The target is a cryptochrome/DNA photolyase FAD-binding domain-containing protein from Gemmatimonadota.

Target sequence: MSRRGDPPLPPIPPPRDPSALLLDWREFRSRREGMVHAMSGGLWLHRHVWFGRRLAHLVSCDRARLLAWGDRVGLPAERLQYHPLKDPRDGLRREAWHWDLGGPYLPPPR

Starting antibody Fv, with its heavy (HC) and light (LC) chains each numbered sequentially: VH: QVQLVQSGAEVKKPGASVKVSCKAFGYTYTLDMVHWVRQAPGQGLEWVGWIWNFDSDTNYAQKFQGRVTMTRDTSISTAYMELSRLRSDDTAVYYCAKHDYDHPDKEIWGQGTMVTVSS VL: DIQMTQSPSSVSASVGDRVTIACRASESVGNHLNWYQQRPGKAPQLLIYAASNLRSGVPSRFSGSGSGTDFTLTINSLQPEDFATYYCQQTLELPATFGGGTKLEIK

A model of the two together, with the target as the first chain:
């Protein structure tokens, strides 16, 4: 049991539609541009290397849009992360969400 | 709030194997990895390897490749490190540490497990 | 492997002093650098992640700076609880190598 009082997270199935991994998000050269896109309701793909592993966040303030994207690719909704972010346009913290993407769910480079 | 508790000290002969456990208590976050780090008496920290919770992927430092196996049992929130073909220079305190991809400031360490390899 | 070199290997200082510890990577690690404090007989504890971000609860007298290959941990106005061994670790690629440590002792 991983959490006191919470059920374990569901296993991540293989992608239901790998071609959908390529849809609706944008990458940017700067973090600020990505943040503005995410805070405007877009889907911002932000790639990372973390202890040698390639991963990404798919970020937006639009929870419903993130859930729709996840559903198409096969991610269980329970895996969507809540993480309020500082909006670079005015410095205020606002609600935001992201998917943690890795392995078969990591969108390939365009 | 999260605490890592490791199994007790071990005394082993050269050529034997040891399996150290690392059990998590409290809440865990979504995606995490468990690192294993060792420290020989009076020496510095040496990275041994890691196991990723998402898909149980592992990576080991080259000097341990072929002798170390890292596993997890998510049903009991426990990670394991097994080191085989022990040598006297494997004598060290072995630590587990938990890193969370989404919360880099939430890193936590176990208390350490002394493994002594002597004839 | 990326080699991490710390200096000095030890330093003797008094309460109230300012201490600077250096860490150098053999190749660029960007900002992927952690600092740890280890008290005698205890596990290491994260102080600073991503070169300059203090872990929640770490006193503001600790600061980290640098990027690429050269990094610095600074402790302003040393307190009795700061006498420990300090390690840097690069976190960009595997193996996630540590520096050799800097032992900070009371003078």
């Amino acid at each position: 049991m991983s959490r006191r009082g919470d059920p374990p997270l569901p296993p991540i199935p293989p992608p239901r539609d790998p071609s959908a991994l390529l849809l609706d998000w944008r990458e940017f050269r700067s973090r600020r541009e990505g943040m503005v896109h995410a805070m405007s309701g877009g889907l911002w793909l932000h790639r990372h290397v973390w202890f040698g592993r390639r991963l990404a966040h798919l970020v937006s303030c639009d929870r419903a849009r993130l859930l729709a994207w996840g559903d198409r690719v096969g991610l269980p909704a329970e895996r969507l992360q809540y993480h309020p972010l500082k909006d670079p346009r005015d410095g205020l913290r606002r609600e935001a969400w992201h998917w943690d993407l890795g392995g078969p769910y990591l969108p390939p480079p365009r | 709030q999260v605490q890592l508790v490791q199994s007790g000290a071990e005394v082993k002969k050269p050529g034997a194997s040891v399996k150290v456990s690392c059990k998590a208590f409290g809440y865990t976050y979504t995606l995490d990895m468990v690192h294993w780090v060792r420290q020989a008496p009076g020496q510095g920290l040496e990275w041994v390897g890691w196991i990723w919770n998402f898909d149980s992927d592992t990576n080991y430092a080259q000097k341990f490749q072929g002798r170390v196996t890292m596993t997890r049992d998510t049903s009991i929130s426990t990670a394991y490190m097994e080191l085989s073909r022990l040598r006297s220079d494997d004598t060290a305190v072995y630590y587990c540490a938990k890193h969370d991809y989404d919360h880099p400031d939430k890193e936590i360490w176990g208390q350490g497990t002394m493994v002594t390899v002597s004839s | 492997d990326i080699q991490m070199t710390q200096s000095p290997s030890s330093v003797s200082a008094s309460v109230g002093d300012r201490v600077t510890i250096a860490c150098r990577a053999s190749e660029s690690v960007g900002n992927h650098l952690n600092w740890y404090q280890q008290r005698p007989g205890k596990a290491p504890q994260l102080l600073i992640y991503a070169a300059s971000n203090l872990r929640s609860g770490v006193p503001s007298r600790f600061s980290g700076s640098g990027s690429g290959t050269d990094f610095t941990l600074t402790i302003n106005s040393l307190q009795p609880e700061d006498f420990a061994t300090y390690y840097c670790q690069q976190t960009l690629e595997l193996p996630a190598t540590f520096g050799g440590g800097t032992k900070l002792e009371i003078k």

All structures and binding outcomes are computed predictions, not measurements.

## Candidate 1

HC D57W replaces an aspartate salt-bridged to target Arg53, while HC Y101Q removes a tyrosine that hydrogen-bonds to target His48 and lies against Trp50, Leu55, His57 and Asp100. With these mutations, affinity will probably fall sharply. No reliable pose emerges. Either loss could be responsible, and the starting design remains the parent.

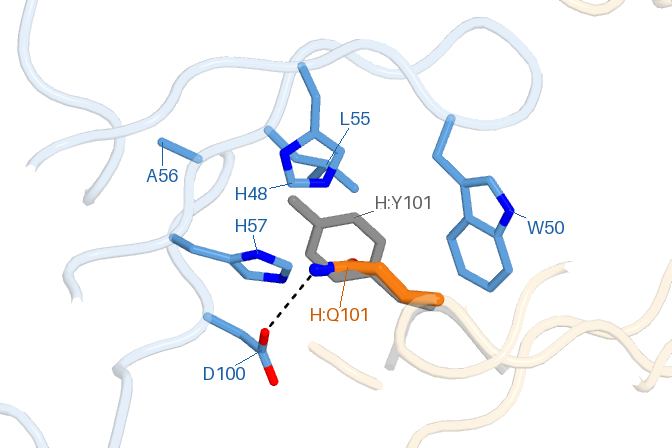
HC Y101Q (old side chain gray, new orange) among target residues (blue) including His48, Trp50 and His57. Here and below, any dashes link polar atoms that lie close in one sampled model; the text follows the consensus of the predictions, so the two can differ.

## Candidate 2

HC Y27Q, T28V and T30V alter CDR-H1, where Tyr27 grazes target Arg4 and Asp6, Thr28 has no steady partner, and Thr30 meets target Leu9 and Gln81. The variant is predicted to bind about as well as the parent, which is retained. Gln27 contacts target Arg3 and Arg4, hydrogen-bonding to the Arg3 backbone. Val28 reaches target Pro8, and Val30 keeps only Leu9. Gains and losses may be small or may cancel.

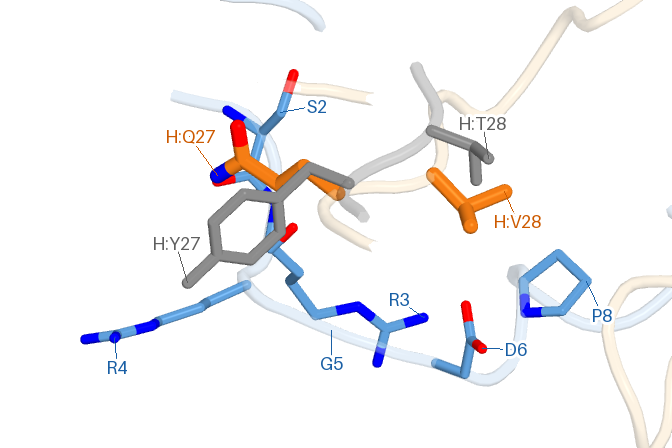
HC Y27Q and T28V beside target Arg3, Arg4 and Pro8.

## Candidate 3

HC T30L changes the threonine against target Leu9 and Gln81. LC T91K changes one that rests on target Phe51 and shares a backbone hydrogen bond with it. In the model, this candidate badly underperforms the parent and cannot be placed with confidence. A long, charged lysine may fit poorly beside the aromatic ring, although it is not tested alone.

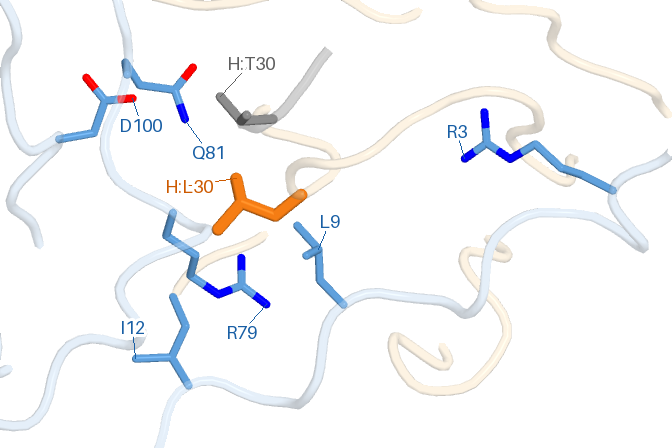
HC T30L near target Leu9, Ile12 and Gln81.

## Candidate 4

HC L31R replaces a leucine touching target Asp100, and LC T91I replaces the threonine on target Phe51. Modeled together, they appear to impair binding. The pose is uncertain, so there is no evidence that arginine pairs with the aspartate or that isoleucine suits the ring.

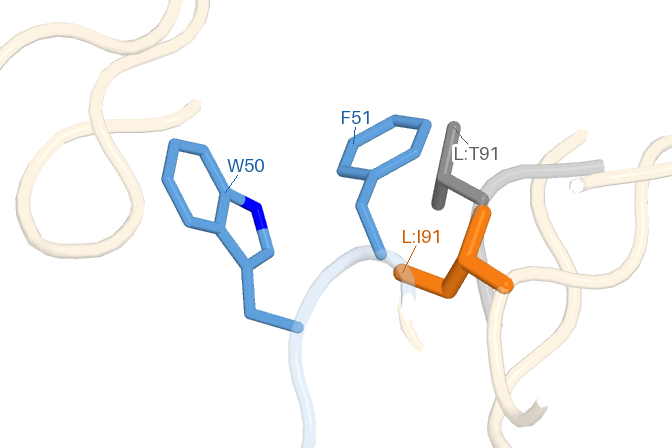
LC T91I beside target Trp50 and Phe51.

## Candidate 5

HC L31Y and LC A96W put aromatic rings at positions that contact target Asp100 and Phe51, respectively. Once both are in the sequence, expected affinity is much lower. No dependable binding mode is found. Crowding is plausible, particularly where an indole replaces a methyl group.

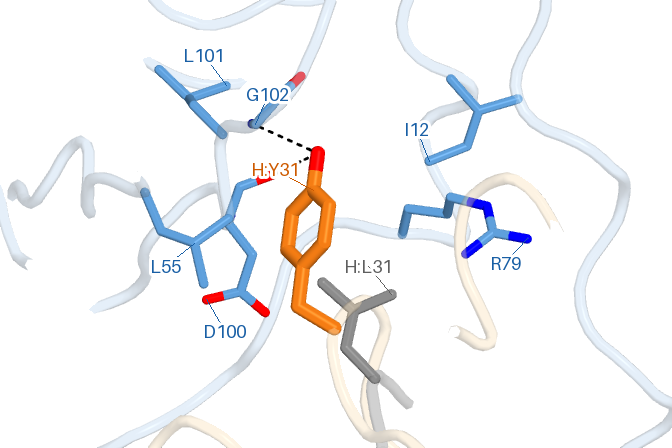
HC L31Y near target Leu55, Arg79 and Asp100.

## Candidate 6

HC D102Y replaces a CDR-H3 aspartate that hydrogen-bonds to target His57 and His98, close to the like charge of target Asp100. Once it is introduced, the predicted interaction weakens greatly, and the pose becomes uncertain. A compact carboxylate engaging the histidines is apparently worth more than relief from charge repulsion.

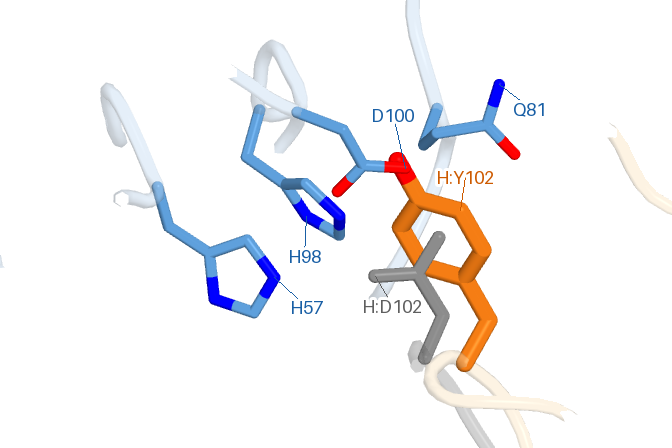
HC D102Y, overlaid on the parent's pose, with target His57, His98 and Asp100.

## Candidate 7

HC F54E replaces a ring resting on target Ile12, and LC A96V enlarges the alanine against target Phe51. With this pair, predicted affinity increases, and the candidate becomes the parent. Glu54 still meets target Ile12, while Val96 only brushes Phe51. The backbone hydrogen bond to target Gly52 passes from LC Leu92 to LC Thr91, and LC Leu94 leaves target Phe51. CDR-L3 may be seated better, but the contacts do not clearly explain the gain.

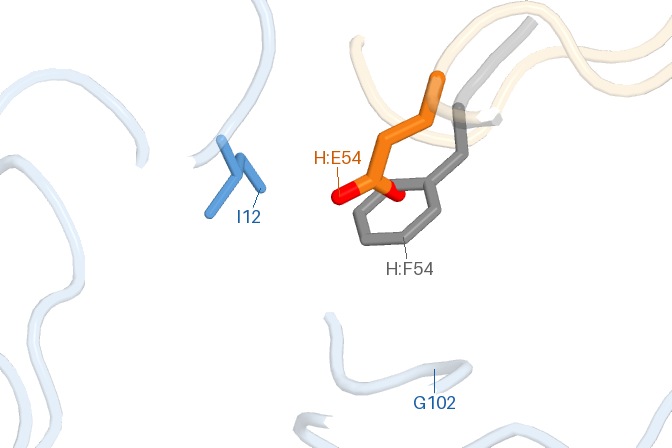
HC F54E with target Ile12 and Gly102.

## Candidate 8

HC D102L removes the carboxylate bonded to target His57 and His98, and LC N34T changes a residue at the fringe of target Phe51. The variant is expected to be far less able to bind. Its placement is unresolved, but leucine's side chain cannot hydrogen-bond to the histidines, which likely contributes.

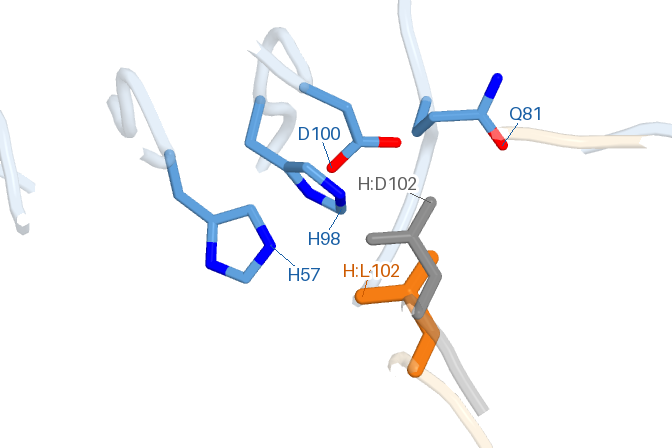
HC D102L with target His57, Gln81, His98 and Asp100.

## Candidate 9

HC D102Y again replaces the partner of the target histidines, now alongside LC L92Q, at a leucine lying on target Val49. As computed, the candidate underperforms the parent. Tyr102 contacts target Gln81 and hydrogen-bonds to Asp100 instead of the histidines, while Gln92 merely skims target Val49 and Gly52. HC Tyr101 loses its hold on target Ala56 and trades packing on His57 for a hydrogen bond. The new contacts seem a poor exchange for the old.

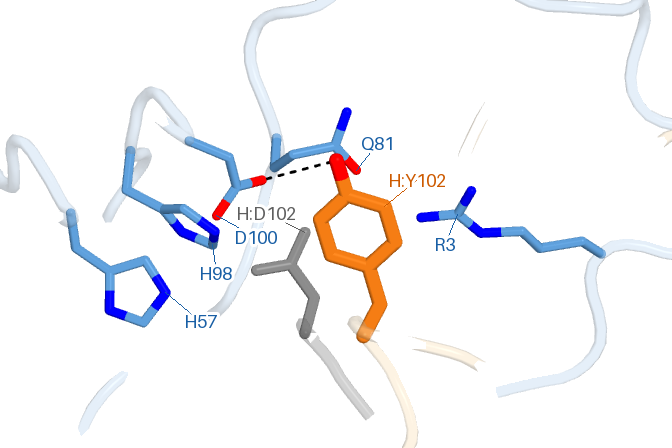
HC D102Y among target His57, Gln81, His98 and Asp100.

## Candidate 10

HC H35V, HC D57W and LC L94H change residues that, in this parent, respectively press on target Phe51, graze Arg53 and meet Gly52. The modeled combination appears to impair binding severely. No credible pose results. Lost packing around target Phe51 and added bulk nearby are both possible causes.

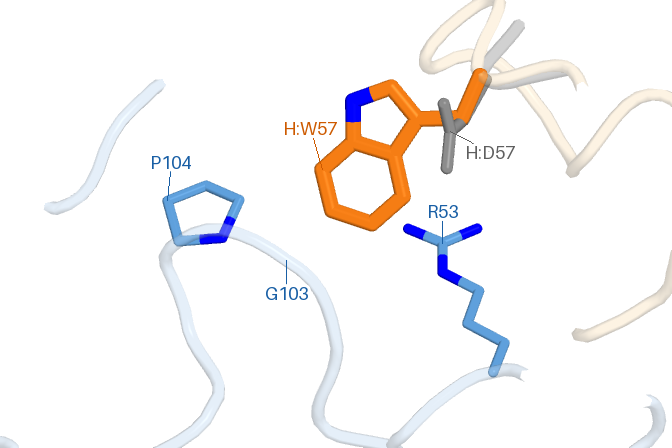
HC D57W, overlaid on the parent's pose, near target Arg53, Gly103 and Pro104.

## Candidate 11

LC H32L replaces a CDR-L1 histidine resting on target Val49. With leucine in place, predicted affinity is essentially unchanged, and the parent stays. Leucine covers the same valine, suggesting that either side chain supplies enough surface.

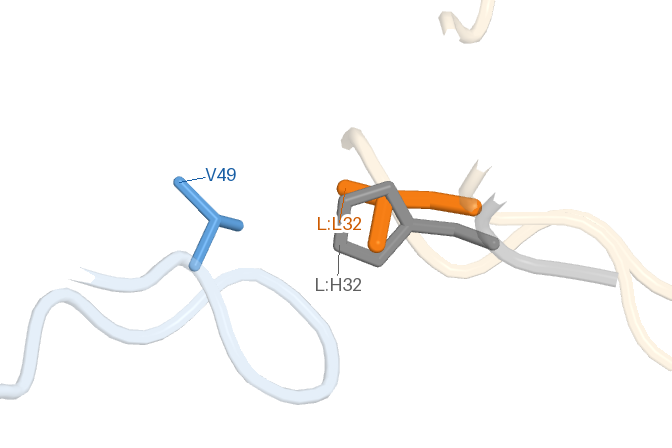
LC H32L beside target Val49.

## Candidate 12

HC M33S shortens a methionine against target Trp50 and Phe51. HC Y101L removes the broadly packed tyrosine that hydrogen-bonds to target His48 and the Ala56 backbone. Once they are introduced, the computed interaction weakens greatly. The model settles on no trustworthy pose, probably because the smaller side chains give up too much central packing and hydrogen bonding.

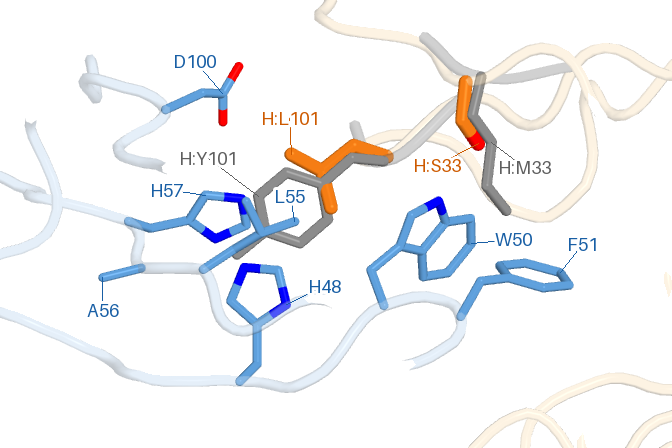
HC Y101L and M33S with target His48, Trp50, Phe51 and Ala56.

## Candidate 13

HC H99A trims a histidine lying against target Phe51, and LC V96L extends a valine that scarcely reaches that ring. With both changes, affinity is expected to increase, and this becomes the parent. Ala99 contacts target Trp50 and Phe51, and Leu96 now packs against Phe51. Shifting bulk from HC to LC may give the ring a better-fitting nonpolar pocket, though neither mutation can be credited alone.

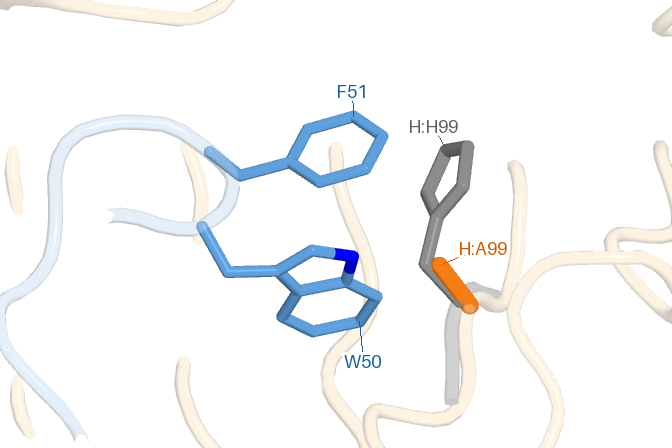
HC H99A beside target Trp50 and Phe51.

## Candidate 14

HC W50Y replaces a tryptophan that hydrogen-bonds to the target Phe51 backbone and leans on target Arg53. The variant is predicted to be about as able to bind, and is not carried forward. Tyrosine touches both only lightly, but HC Thr28 gains contact with target Pro8 and HC Thr30 hydrogen-bonds to target Asp100, which may compensate.

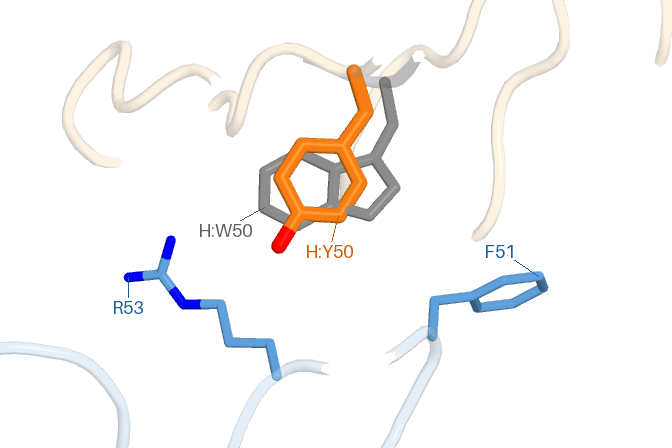
HC W50Y with target Phe51 and Arg53.

## Candidate 15

HC Y29F, W52Y and D102E are all conservative mutations. Tyr29 has no steady contact, Trp52 covers target Trp50, Arg53 and Leu55, and Asp102 bonds to target His57 and His98. In the prediction, the candidate falls short of the parent. Phe29 remains unengaged and Glu102 keeps the histidine bonds. Tyr52 loses target Leu55 and HC Tyr101 loses packing on target Ala56, although HC Met33 gains target Arg53. The altered ring or the longer acid may loosen the fit.

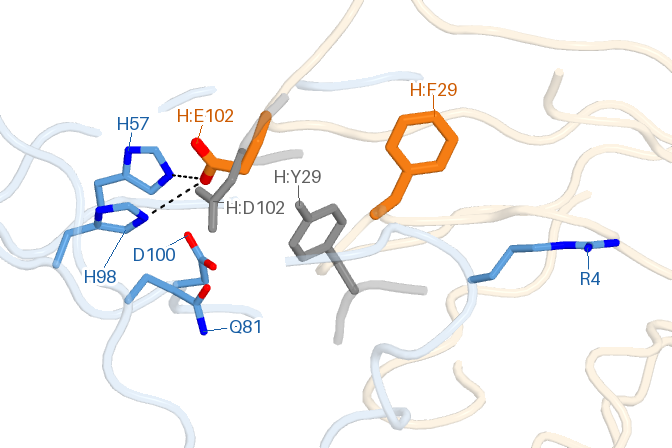
HC D102E and Y29F with target Arg4, His57, His98 and Asp100.

## Candidate 16

HC T28Y enlarges a threonine in glancing contact with target Gly5 and Asp6. The modeled mutation appears to enhance binding, giving a new parent. Tyr28 lies against target Ser2 and Arg3, so its longer reach and flat ring probably offer the target's N-terminal segment a better resting surface.

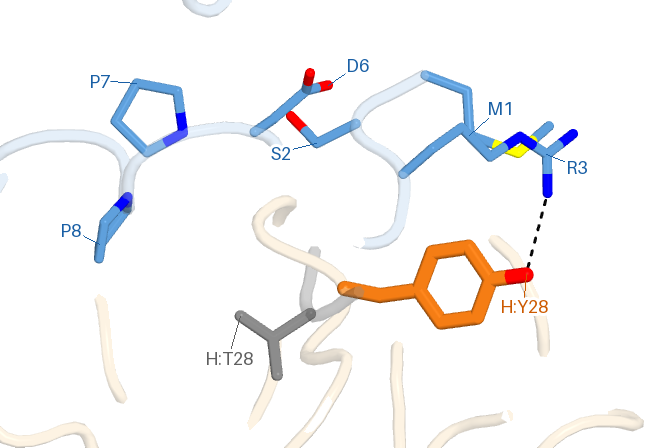
HC T28Y near target Ser2, Arg3, Asp6 and Pro8.

## Candidate 17

HC Y28T removes the ring on target Ser2 and Arg3, HC D32Y replaces an aspartate with no steady partner, and HC W52F shrinks the ring on target Trp50, Arg53 and Leu55. With all three present, predicted affinity is higher, and they are kept. Thr28 makes no lasting contact, Tyr32 grazes target Trp50, and Phe52 retains the tryptophan's partners. HC Tyr29 now meets target Glu78 and forms a backbone hydrogen bond to Gln81, while HC Met33 takes over contact with target Trp50 from HC Ala99. Since Y28T undoes a favorable change, the gain likely comes from D32Y, W52F or the combination, perhaps through a shift in CDR-H1.

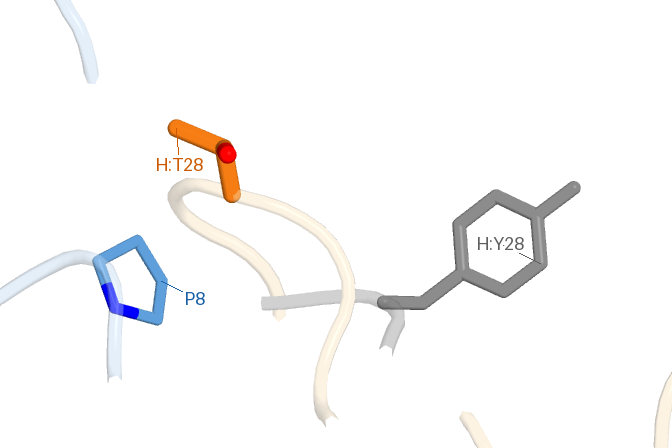
HC Y28T near target Pro8, with the previous binder overlaid on the new pose.

## What the predictions favor

Candidate 17 is the best design overall and is predicted to bind far better than the start. It carries HC D32Y, W52F, F54E and H99A, with LC A96L.

Final sequence: VH: QVQLVQSGAEVKKPGASVKVSCKAFGYTYTLYMVHWVRQAPGQGLEWVGWIFNEDSDTNYAQKFQGRVTMTRDTSISTAYMELSRLRSDDTAVYYCAKADYDHPDKEIWGQGTMVTVSS VL: DIQMTQSPSSVSASVGDRVTIACRASESVGNHLNWYQQRPGKAPQLLIYAASNLRSGVPSRFSGSGSGTDFTLTINSLQPEDFATYYCQQTLELPLTFGGGTKLEIK

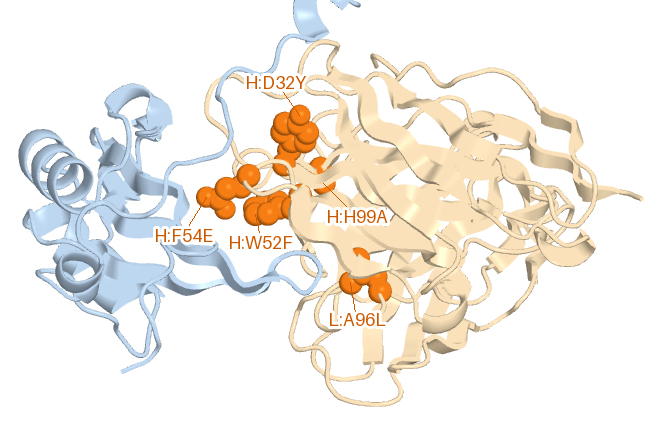
The final complex, with the target pale blue, the binder pale orange and side chains that differ from the start as orange spheres.

The predictions favor a binder that encloses target Trp50 and Phe51 with well-fitted, largely nonpolar surfaces: HC Met33 and His35, and a small HC Ala99 paired with LC Leu96. LC Thr91 holds the backbone of target Phe51 and Gly52. Target Arg53 is met by aromatic rings at HC 50 and 52 and by aspartates at HC 55 and 57. In CDR-H3, the preferred residues are tyrosine at 101, for broad packing and hydrogen bonds, and a short aspartate at 102, for target His57 and His98.

HC 27, 28 and 50 and LC 32 appear more tolerant. The predictions argue most directly against replacing HC Asp102. On the evidence of combined mutations, they also disfavor removing the HC Tyr101 ring, shrinking HC Met33 or His35, putting lysine or isoleucine at LC 91, and placing tryptophan at HC 57 or LC 96.